# Side-chain changes in a nanobody designed against a plasmid stabilization protein

A glutamate on a helix of the target, a plasmid stabilization protein, stood out at the modelled site: it lay beside a nonpolar patch yet was ringed by hydrogen bonds from the starting nanobody. All structures and outcomes here were computed, and none was measured in a laboratory.

Target sequence: MRKVIFLSPAEEEMLETARFYESQATGLGDDFQAEVQRMVQSILLHPNAGSLLSEEIRRRILRKFPFGILYAVEPDSIIIVAVMHLRRKPYYWKDRF

Starting nanobody sequence: QVQLQESGGGLVQSGGSLRLSCAASRNAPRLNLMGWYRQAPGNQRELVASIWSFGLTNYVDSVKGRFTISRDIAENTVYLQMNSLNPEDTAVYYCKGIIIRKKKLVEYWGKGTQVTVSS

Computed backbone of the complex, before any changes:
């Protein structure tokens, strides 16, 4: 099974988002993290299920939060490129990968 | 209150290996993110590697392929296996833990362990 690796900007987005949701309601930060974990497990099982945004980057959209998980598939790993709010400027992540 | 205790630092020859350990205090809640930072004299503290409670990792480019972070969730402990050490890895290594709960994010730091790599 492939390893999953966060790029540093994606990890920062994950922390910032979890902090934001937790500040809105107790436990909501944990709910967000659990949803991301569930999506990452689904990506590991079905790496090509995400919609292609470019030649190398795919996106899956979280069910309960307005965020996409942007990732690249490599032979031995899944690289998480962004934890992206869906209202952000498209392709702001282009230079990360 | 969470306390983090590092161990495993020391003096090693260039090309050698060390394994750092960091344990959270007994009865600490599961930390959302644990990691290692380092600080050499005259420099800012920098991220080395981090690992989420669900296993996702991040590494600074200078250690990729040489260092491996791992975590024992049941023991609330994080490890850093450091291979192919060179003198530029000389620093105090700090364990960091992050808890996100009860409407806030709280950071915890260990007191650090010295790693010295001789040429």
């Amino acid at each position: 099974m492939r390893k999953v690796i966060f790029l540093s900007p994606a990890e920062e987005e994950m922390l910032e988002t979890a902090r934001f949701y937790e500040s809105q309601a107790t436990g909501l930060g944990d709910d967000f993290q659990a949803e991301v974990q569930r999506m990452v497990q689904s990506i590991l099982l079905h790496p090509n299920a995400g919609s292609l945004l470019s030649e190398e980057i795919r996106r899956r959209i979280l069910r309960k939060f307005p965020f996409g998980i942007l990732y690249a598939v490599e032979p031995d790993s899944i690289i998480i490129v962004a934890v992206m709010h869906l209202r952000r400027k498209p392709y702001y992540w282009k230079d990360r990968f | 209150q969470v306390q983090l205790q590092e161990s495993g630092g020391g003096l090693v020859q260039s090309g050698g290996s060390l394994r750092l350990s960091c344990a959270a205090s007994r009865n600490a809640p599961r930390l959302n993110l644990m990691g290692w930072y380092r600080q050499a004299p005259g420099n800012q503290r920098e991220l080395v590697a981090s690992i989420w409670s669900f296993g996702l990792t991040n590494y600074v480019d200078s250690v990729k392929g040489r260092f491996t972070i791992s975590r024992d969730i049941a023991e609330n402990t994080v490890y850093l296996q450091m291979n192919s050490l060179n003198p530029e890895d000389t620093a105090v290594y700090y364990c960091k833990g992050i808890i996100i709960r009860k409407k806030k994010l709280v950071e915890y730091w260990g007191k650090g362990t010295q790693v010295t790599v001789s040429s």

Residues are numbered sequentially along each chain, not by an antibody scheme. That glutamate, target Glu11, bonded to Ser50, Trp52 and Asn58 in CDR2, the nanobody's second binding loop. CDR2 also ran alongside the target strand from Val4 to Phe6, while CDR1 reached target Leu15 and Gln33, and CDR3 lay along target residues from Leu15 to Thr26. Each mutant was made from the best design so far and compared with it.

## Thr57 to Ser

Changing Thr57 to Ser in CDR2 left predicted binding about the same. Threonine made a backbone hydrogen bond with target Phe6, and serine extended this pairing to target Val4. Such bonds do not require threonine's methyl group, which may explain the tolerance. The change was not kept.

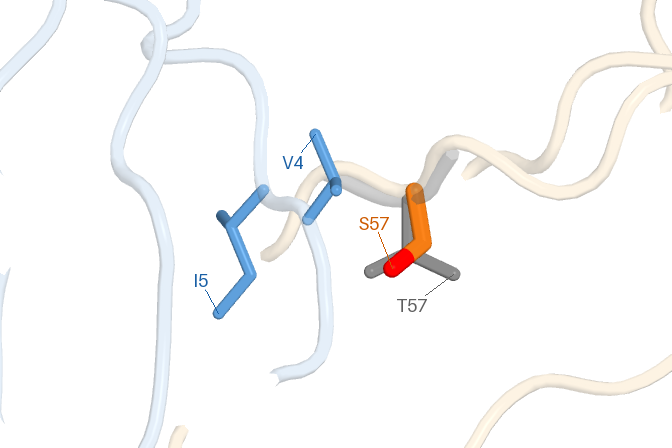
Thr57 to Ser, with the old side chain in gray, the new one in orange, and target Val4 and Ile5 in blue. These views use one predicted model apiece and draw its polar contacts as dashes; the text goes by what most predictions agree on, which may be fewer bonds.

## Leu105 to Glu

Leu105 to Glu, in CDR3, was predicted to impair binding. Leucine had rested against target Arg19, and glutamate kept that contact while adding a salt bridge. However, binder Lys102 and Lys103 lost their backbone hydrogen bonds to target Glu22. The charge pair apparently did not repay the disturbance to the loop, and leucine stayed.

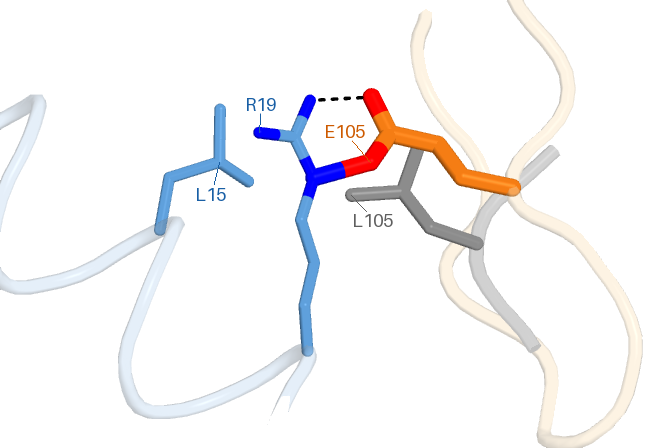
Leu105 to Glu, beside target Leu15 and Arg19.

## Asn32 to Arg and Ile100 to Leu

Together, Asn32 to Arg in CDR1 and Ile100 to Leu in CDR3 were strongly disfavored by the calculation. Asn32 had hydrogen-bonded to target Gln33, and Ile100 had lain against target Ala18 and Glu22. The mutant could not be placed reliably on the target, and neither change could be singled out. Both were dropped.

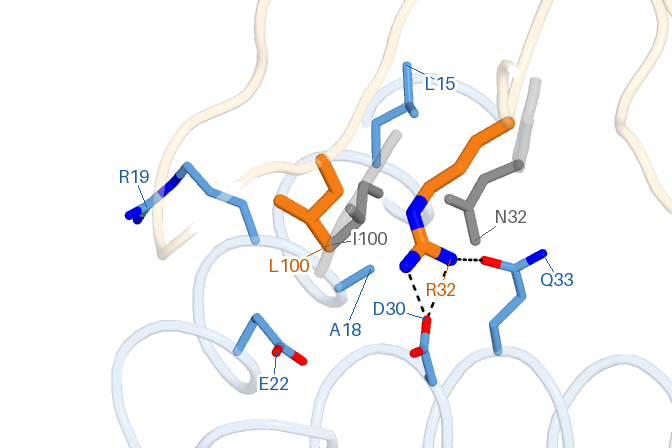
Asn32 to Arg and Ile100 to Leu, with target residues including Ala18, Glu22, Asp30 and Gln33.

## Trp52 to Arg and Ile100 to Tyr

Predicted affinity was much lower with Trp52 to Arg in CDR2 and Ile100 to Tyr in CDR3. No dependable binding geometry emerged, and the pair was discarded. Tryptophan had covered target Met14 and Leu15 while bonding to Glu11. Arginine could in principle pair with the glutamate but might cover the nonpolar patch poorly. The tyrosine, replacing isoleucine near target Ala18, may also have contributed.

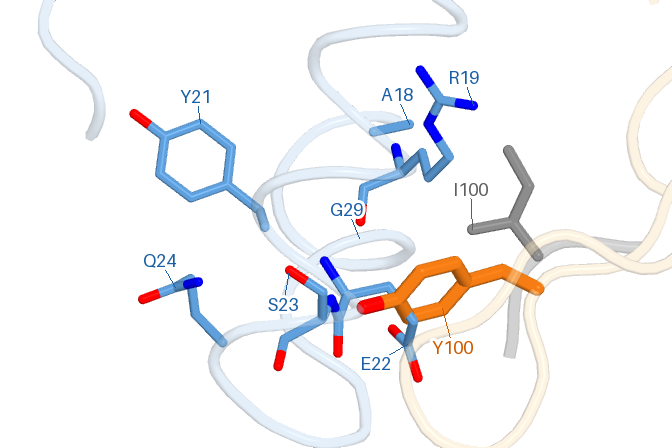
Ile100 to Tyr, laid onto the earlier design's pose near target Ala18, Arg19, Tyr21 and Glu22.

## Ile98 to Arg

The CDR3 change Ile98 to Arg was predicted to destabilize the complex greatly. Isoleucine had made a hydrophobic contact with target Leu15, whereas the mutant's placement was uncertain. A long, charged side chain was probably hard to accommodate against that leucine. Ile98 was retained.

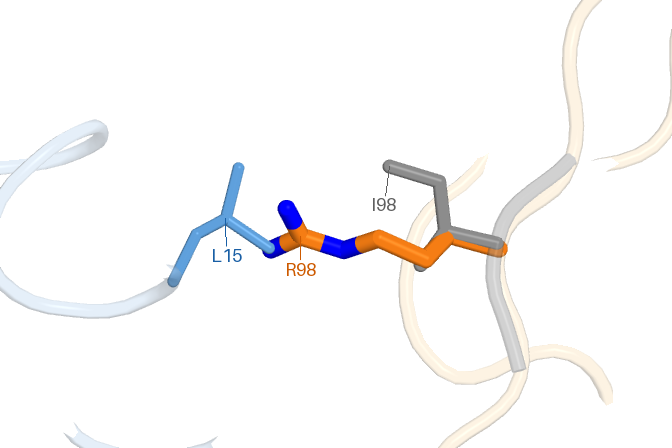
Ile98 to Arg, superimposed on the earlier design's pose beside target Leu15.

## Asn32 to Tyr and Asn58 to Gly

Combining Asn32 to Tyr in CDR1 with Asn58 to Gly in CDR2 gave weaker predicted binding. Tyrosine traded a hydrogen bond to target Gln33 for one to Asp30 and leaned on Ala18 and Gln33. Glycine gave up asparagine's bonds to target Ser8 and Glu11 and only grazed Val4. The nanobody shifted, gaining a salt bridge from its Arg30 to target Asp30 but losing further hydrogen bonds to target Phe6, Glu11 and Glu22. The effects of the changes could not be separated, and neither was kept.

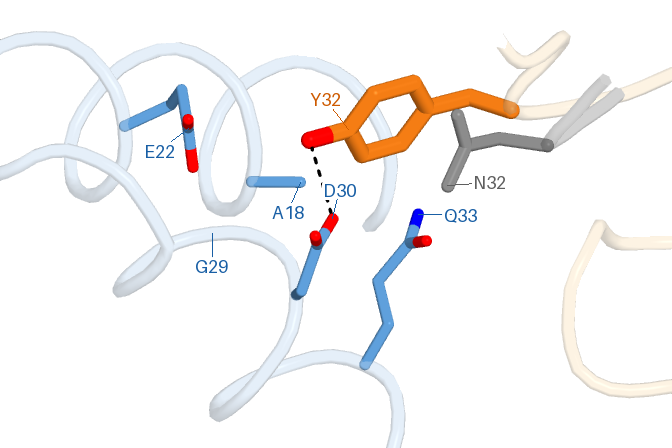
Asn32 to Tyr, among target Ala18, Glu22, Gly29, Asp30 and Gln33.

## Arg101 to Ile

With Arg101 to Ile in CDR3, predicted binding was far weaker. Arginine had only brushed target Glu22, so lost contacts did not explain why the mutant had no reliable placement. One possibility is that isoleucine, which branches close to the backbone, restricted the shape of the loop. The change was set aside.

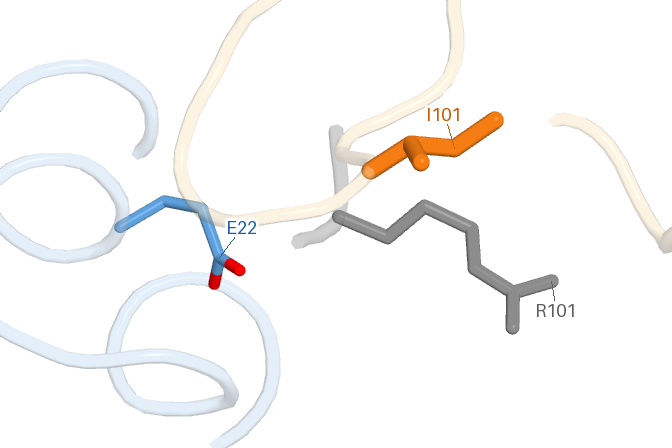
Arg101 to Ile, laid onto the earlier design's pose near target Glu22.

## Lys103 to Phe

Lys103 to Phe, also in CDR3, was disfavored by the calculation. Lysine had lain across target Ser23, Ala25 and Thr26, where the helix gives way to a loop, and made a backbone hydrogen bond to Glu22. Phenylalanine had only a glancing contact with target Arg19, and binder Lys102 also lost its bond to Glu22. The rigid ring seemed unable to follow the surface as lysine had, and it was not adopted.

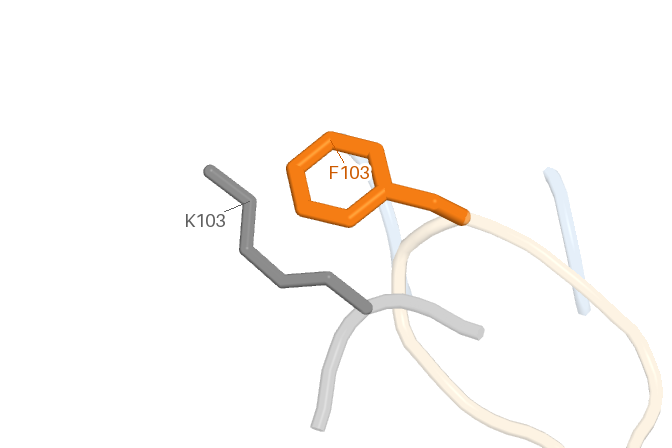
Lys103 to Phe, with the old binder laid onto the new pose and no target residue close enough to draw.

## Arg101 to Gly

Arg101 to Gly in CDR3 was predicted to improve binding. Neither residue engaged the target much: arginine skimmed Glu22, and glycine skimmed Arg19. Elsewhere, binder Phe54 gained a backbone hydrogen bond to target Gln37, and binder Lys64 met target Ile5. Binder Asn58 left target Ser8 and Glu11 for the backbone of Phe6, which lost its pairing with binder Thr57.

Isoleucine had also removed the charge here, with the opposite outcome, so glycine's backbone freedom or small size was the likelier cause. This mutant became the best design so far.

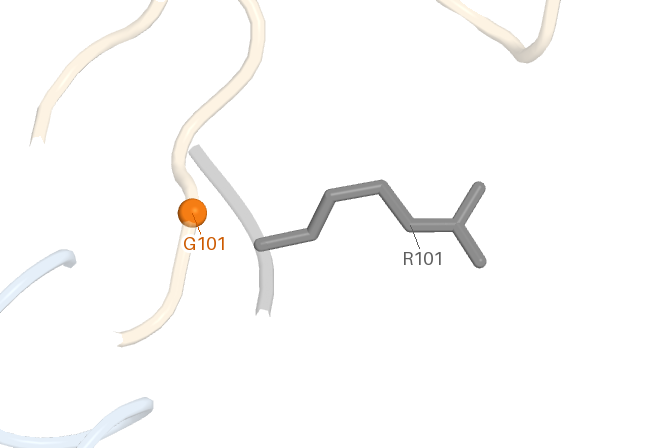
Arg101 to Gly, with the old binder laid onto the new pose and no target residue near enough to show.

## Arg30 to Asn and Trp52 to Ser

Arg30 to Asn in CDR1, paired with Trp52 to Ser in CDR2, was predicted to impair binding severely. Arg30 had formed a salt bridge with target Asp30, and Trp52 had covered target Met14, Leu15 and Gln33, a surface too broad for serine. Either loss could have left the mutant without a trustworthy placement. Both changes were rejected.

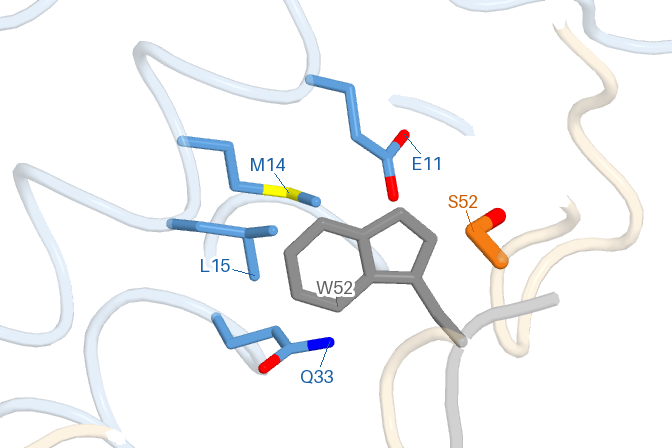
Trp52 to Ser, facing target Glu11, Met14, Leu15 and Gln33.

## Asn32 to Tyr and Ser50 to Asn

The calculation strongly disfavored Asn32 to Tyr in CDR1 with Ser50 to Asn in CDR2. Asn32 had been only loosely in touch with target Asp30 and Gln33, while Ser50 had hydrogen-bonded to target Glu11. A larger residue may have crowded that glutamate, but the complex was too uncertain to show this or to exclude an effect of tyrosine. Neither change went forward.

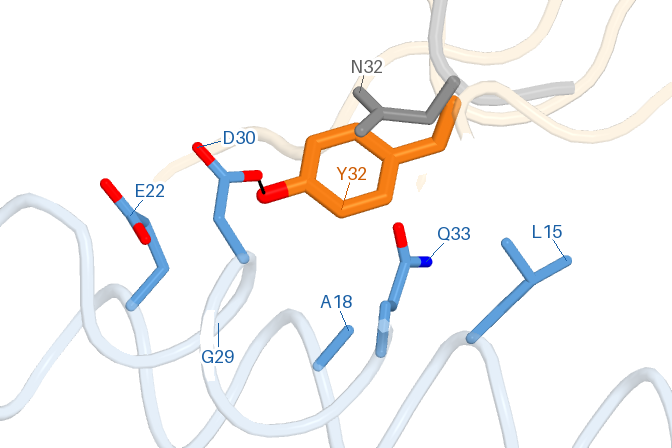
Asn32 to Tyr, with target residues including Ala18, Asp30 and Gln33.

## Thr57 to Ser in the Gly101 design

Thr57 to Ser, now made alongside Gly101, had no appreciable effect on predicted affinity. Threonine had only light contact with the target strand in this design, and serine restored the backbone hydrogen bond to target Phe6. Closer strand pairing again brought no clear advantage by itself, and the best design so far was unchanged.

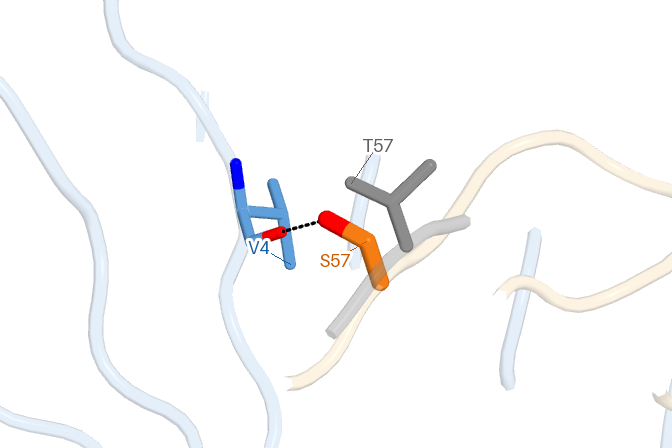
Thr57 to Ser, next to target Val4.

## Asn58 to Phe and Lys102 to Pro

Predicted affinity was lower for Asn58 to Phe in CDR2 combined with Lys102 to Pro in CDR3. Phenylalanine replaced a hydrogen bond to the backbone of target Phe6 with packing against that residue. Proline preserved lysine's backbone bond to target Arg19 and its contact with Ser23, but not those with Glu22 and Thr26. Binder Phe54 also parted from target Met14. Either change might have been responsible, and both were dropped.

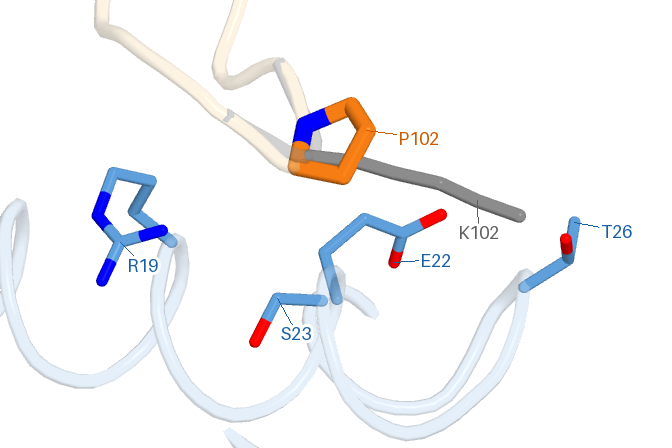
Lys102 to Pro, beside target Arg19, Glu22, Ser23 and Thr26.

## Asn32 to Lys

Asn32 to Lys in CDR1 was predicted to destabilize the complex. Lysine formed a salt bridge with target Asp30, where asparagine had scarcely met Asp30 and Gln33, so the contacts did not explain the outcome. Drawing the charges partly out of water may have cost more than their pairing returned. Asparagine stayed.

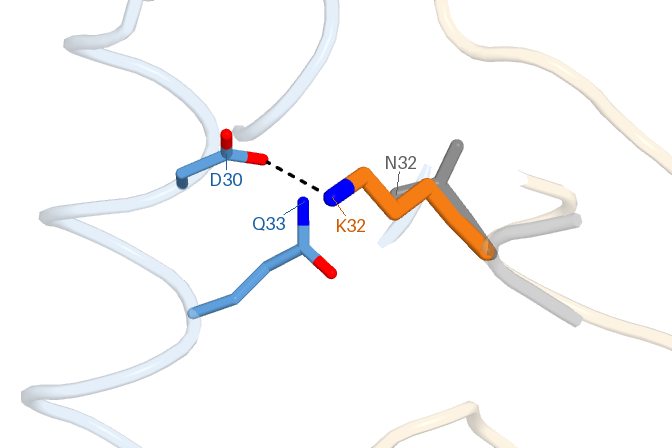
Asn32 to Lys, near target Asp30 and Gln33.

## Ser50 to Gly and Ile100 to Leu

The mutant carrying Ser50 to Gly in CDR2 and Ile100 to Leu in CDR3 had much weaker predicted binding. Its position on the target was unresolved, and it was discarded. Glycine removed the hydroxyl that had bonded to target Glu11, and leucine reshaped a side chain that had fitted against target Leu15, Ala18 and Arg19. Neither change was tested alone.

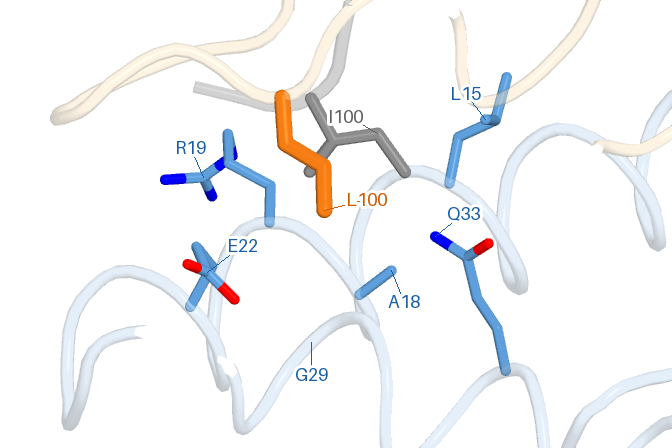
Ile100 to Leu, with target residues including Leu15, Ala18, Arg19 and Glu22.

## Lys102 to Tyr

Changing Lys102 to Tyr in CDR3 lowered predicted affinity. Lysine had made a backbone hydrogen bond to target Arg19, lain along Glu22, Ser23 and Thr26, and bonded to Thr26. Tyrosine kept only the contact with target Ser23. As at binder position 103, a flexible chain appeared to suit this polar helix end better than a ring, and lysine was retained.

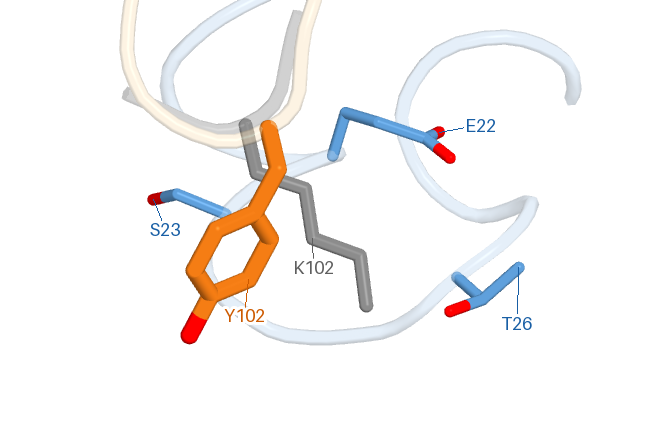
Lys102 to Tyr, beside target Glu22, Ser23 and Thr26.

## Thr57 to Ser and Ile100 to Phe

Thr57 to Ser in CDR2 together with Ile100 to Phe in CDR3 was favored by the calculation. Ser57 turned a loose approach to the target strand into backbone pairing with Val4 and Phe6. Phe100 kept isoleucine's contact with target Ala18 but exchanged Leu15 and Arg19 for Gly29, Asp30 and Gln33, spanning neighboring helices. Binder Asn32 and Ser53 gained hydrogen bonds to target Asp30 and Gln33, respectively, while binder Phe54 and Asn58 lost theirs to target Gln37 and Phe6.

Ser57 alone had been neutral in the same design, which pointed to the broad phenyl ring, perhaps in cooperation with the serine. Both changes were carried forward with Gly101.

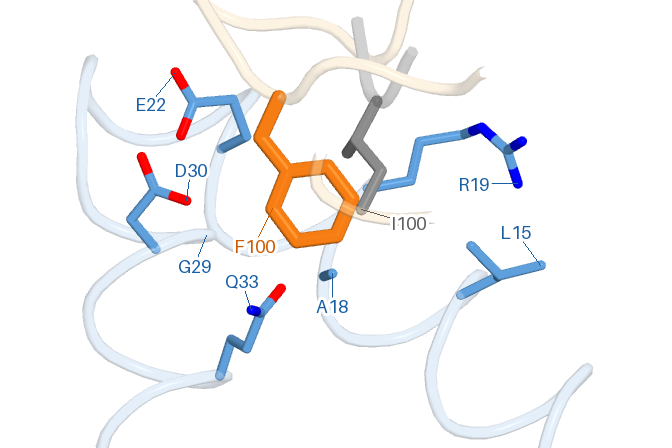
Ile100 to Phe, among target residues including Ala18, Gly29, Asp30 and Gln33.

## Val106 to Glu

Val106 to Glu in CDR3 was predicted to impair binding greatly. Valine had no consistent contact with the target, and the mutant could not be positioned with confidence, so the interface offered no explanation. Valine may have supported the loop from within the nanobody, a role poorly suited to a charged residue. It was retained.

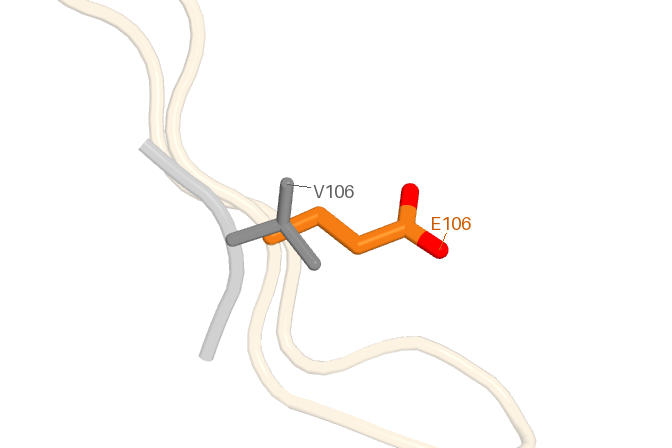
Val106 to Glu, with no target residue close enough to draw.

## Leu56 to Ile

With Leu56 to Ile in CDR2, predicted affinity was much higher. Isoleucine preserved leucine's contacts with target Val4, Phe6 and Val40 and added Ile5, while binder Lys103 lost touch with target Ala25. These modest differences did not fully explain so large an effect. Isoleucine tends to favor an extended backbone, which may have steadied the pairing with the target strand. The change was kept.

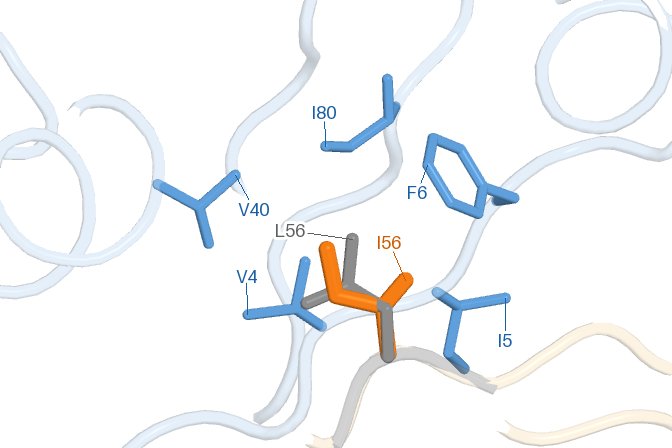
Leu56 to Ile, among target Val4, Ile5, Phe6, Val40 and Ile80.

## The final design and what the predictions favored

The best design overall carried Leu56 to Ile, Thr57 to Ser, Ile100 to Phe and Arg101 to Gly. Its predicted binding was far stronger than that of the starting nanobody, and its interface was modelled with confidence.

Final nanobody sequence: QVQLQESGGGLVQSGGSLRLSCAASRNAPRLNLMGWYRQAPGNQRELVASIWSFGISNYVDSVKGRFTISRDIAENTVYLQMNSLNPEDTAVYYCKGIIFGKKKLVEYWGKGTQVTVSS

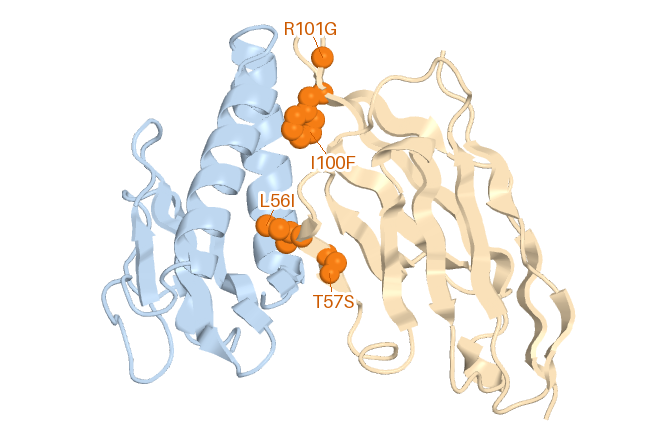
The whole final complex, with the target in pale blue, the binder in pale orange, and side chains that differ from the start as orange spheres.

The predictions favored a binder whose CDR2 joined hydrophobic packing to backbone pairing, with branched Ile56 against target Val4, Ile5, Phe6 and Val40, and Ser57 bonded along the strand. The binder's aromatic Trp52 and Phe54 covered the surface around target Met14, while its small polar Ser50 and Asn58 bonded to target Glu11. Support for these aromatic and polar residues was less direct, since Phe54 was never varied and the others changed only in double mutants.

In CDR3, the calculation preferred phenylalanine at 100 to bridge the target helices, glycine at 101, flexible lysines at 102 and 103 near target Glu22, and leucine at 105 against target Arg19. It disfavored aromatic rings in place of those lysines, isoleucine at 101, and the charges tried at nonpolar positions 98 and 106, even though the latter had no steady target contact. New salt bridges from binder positions 32 and 105 also came with weaker predicted binding, so on this surface the predictions favored close fit and a suitable backbone shape over added charge pairs.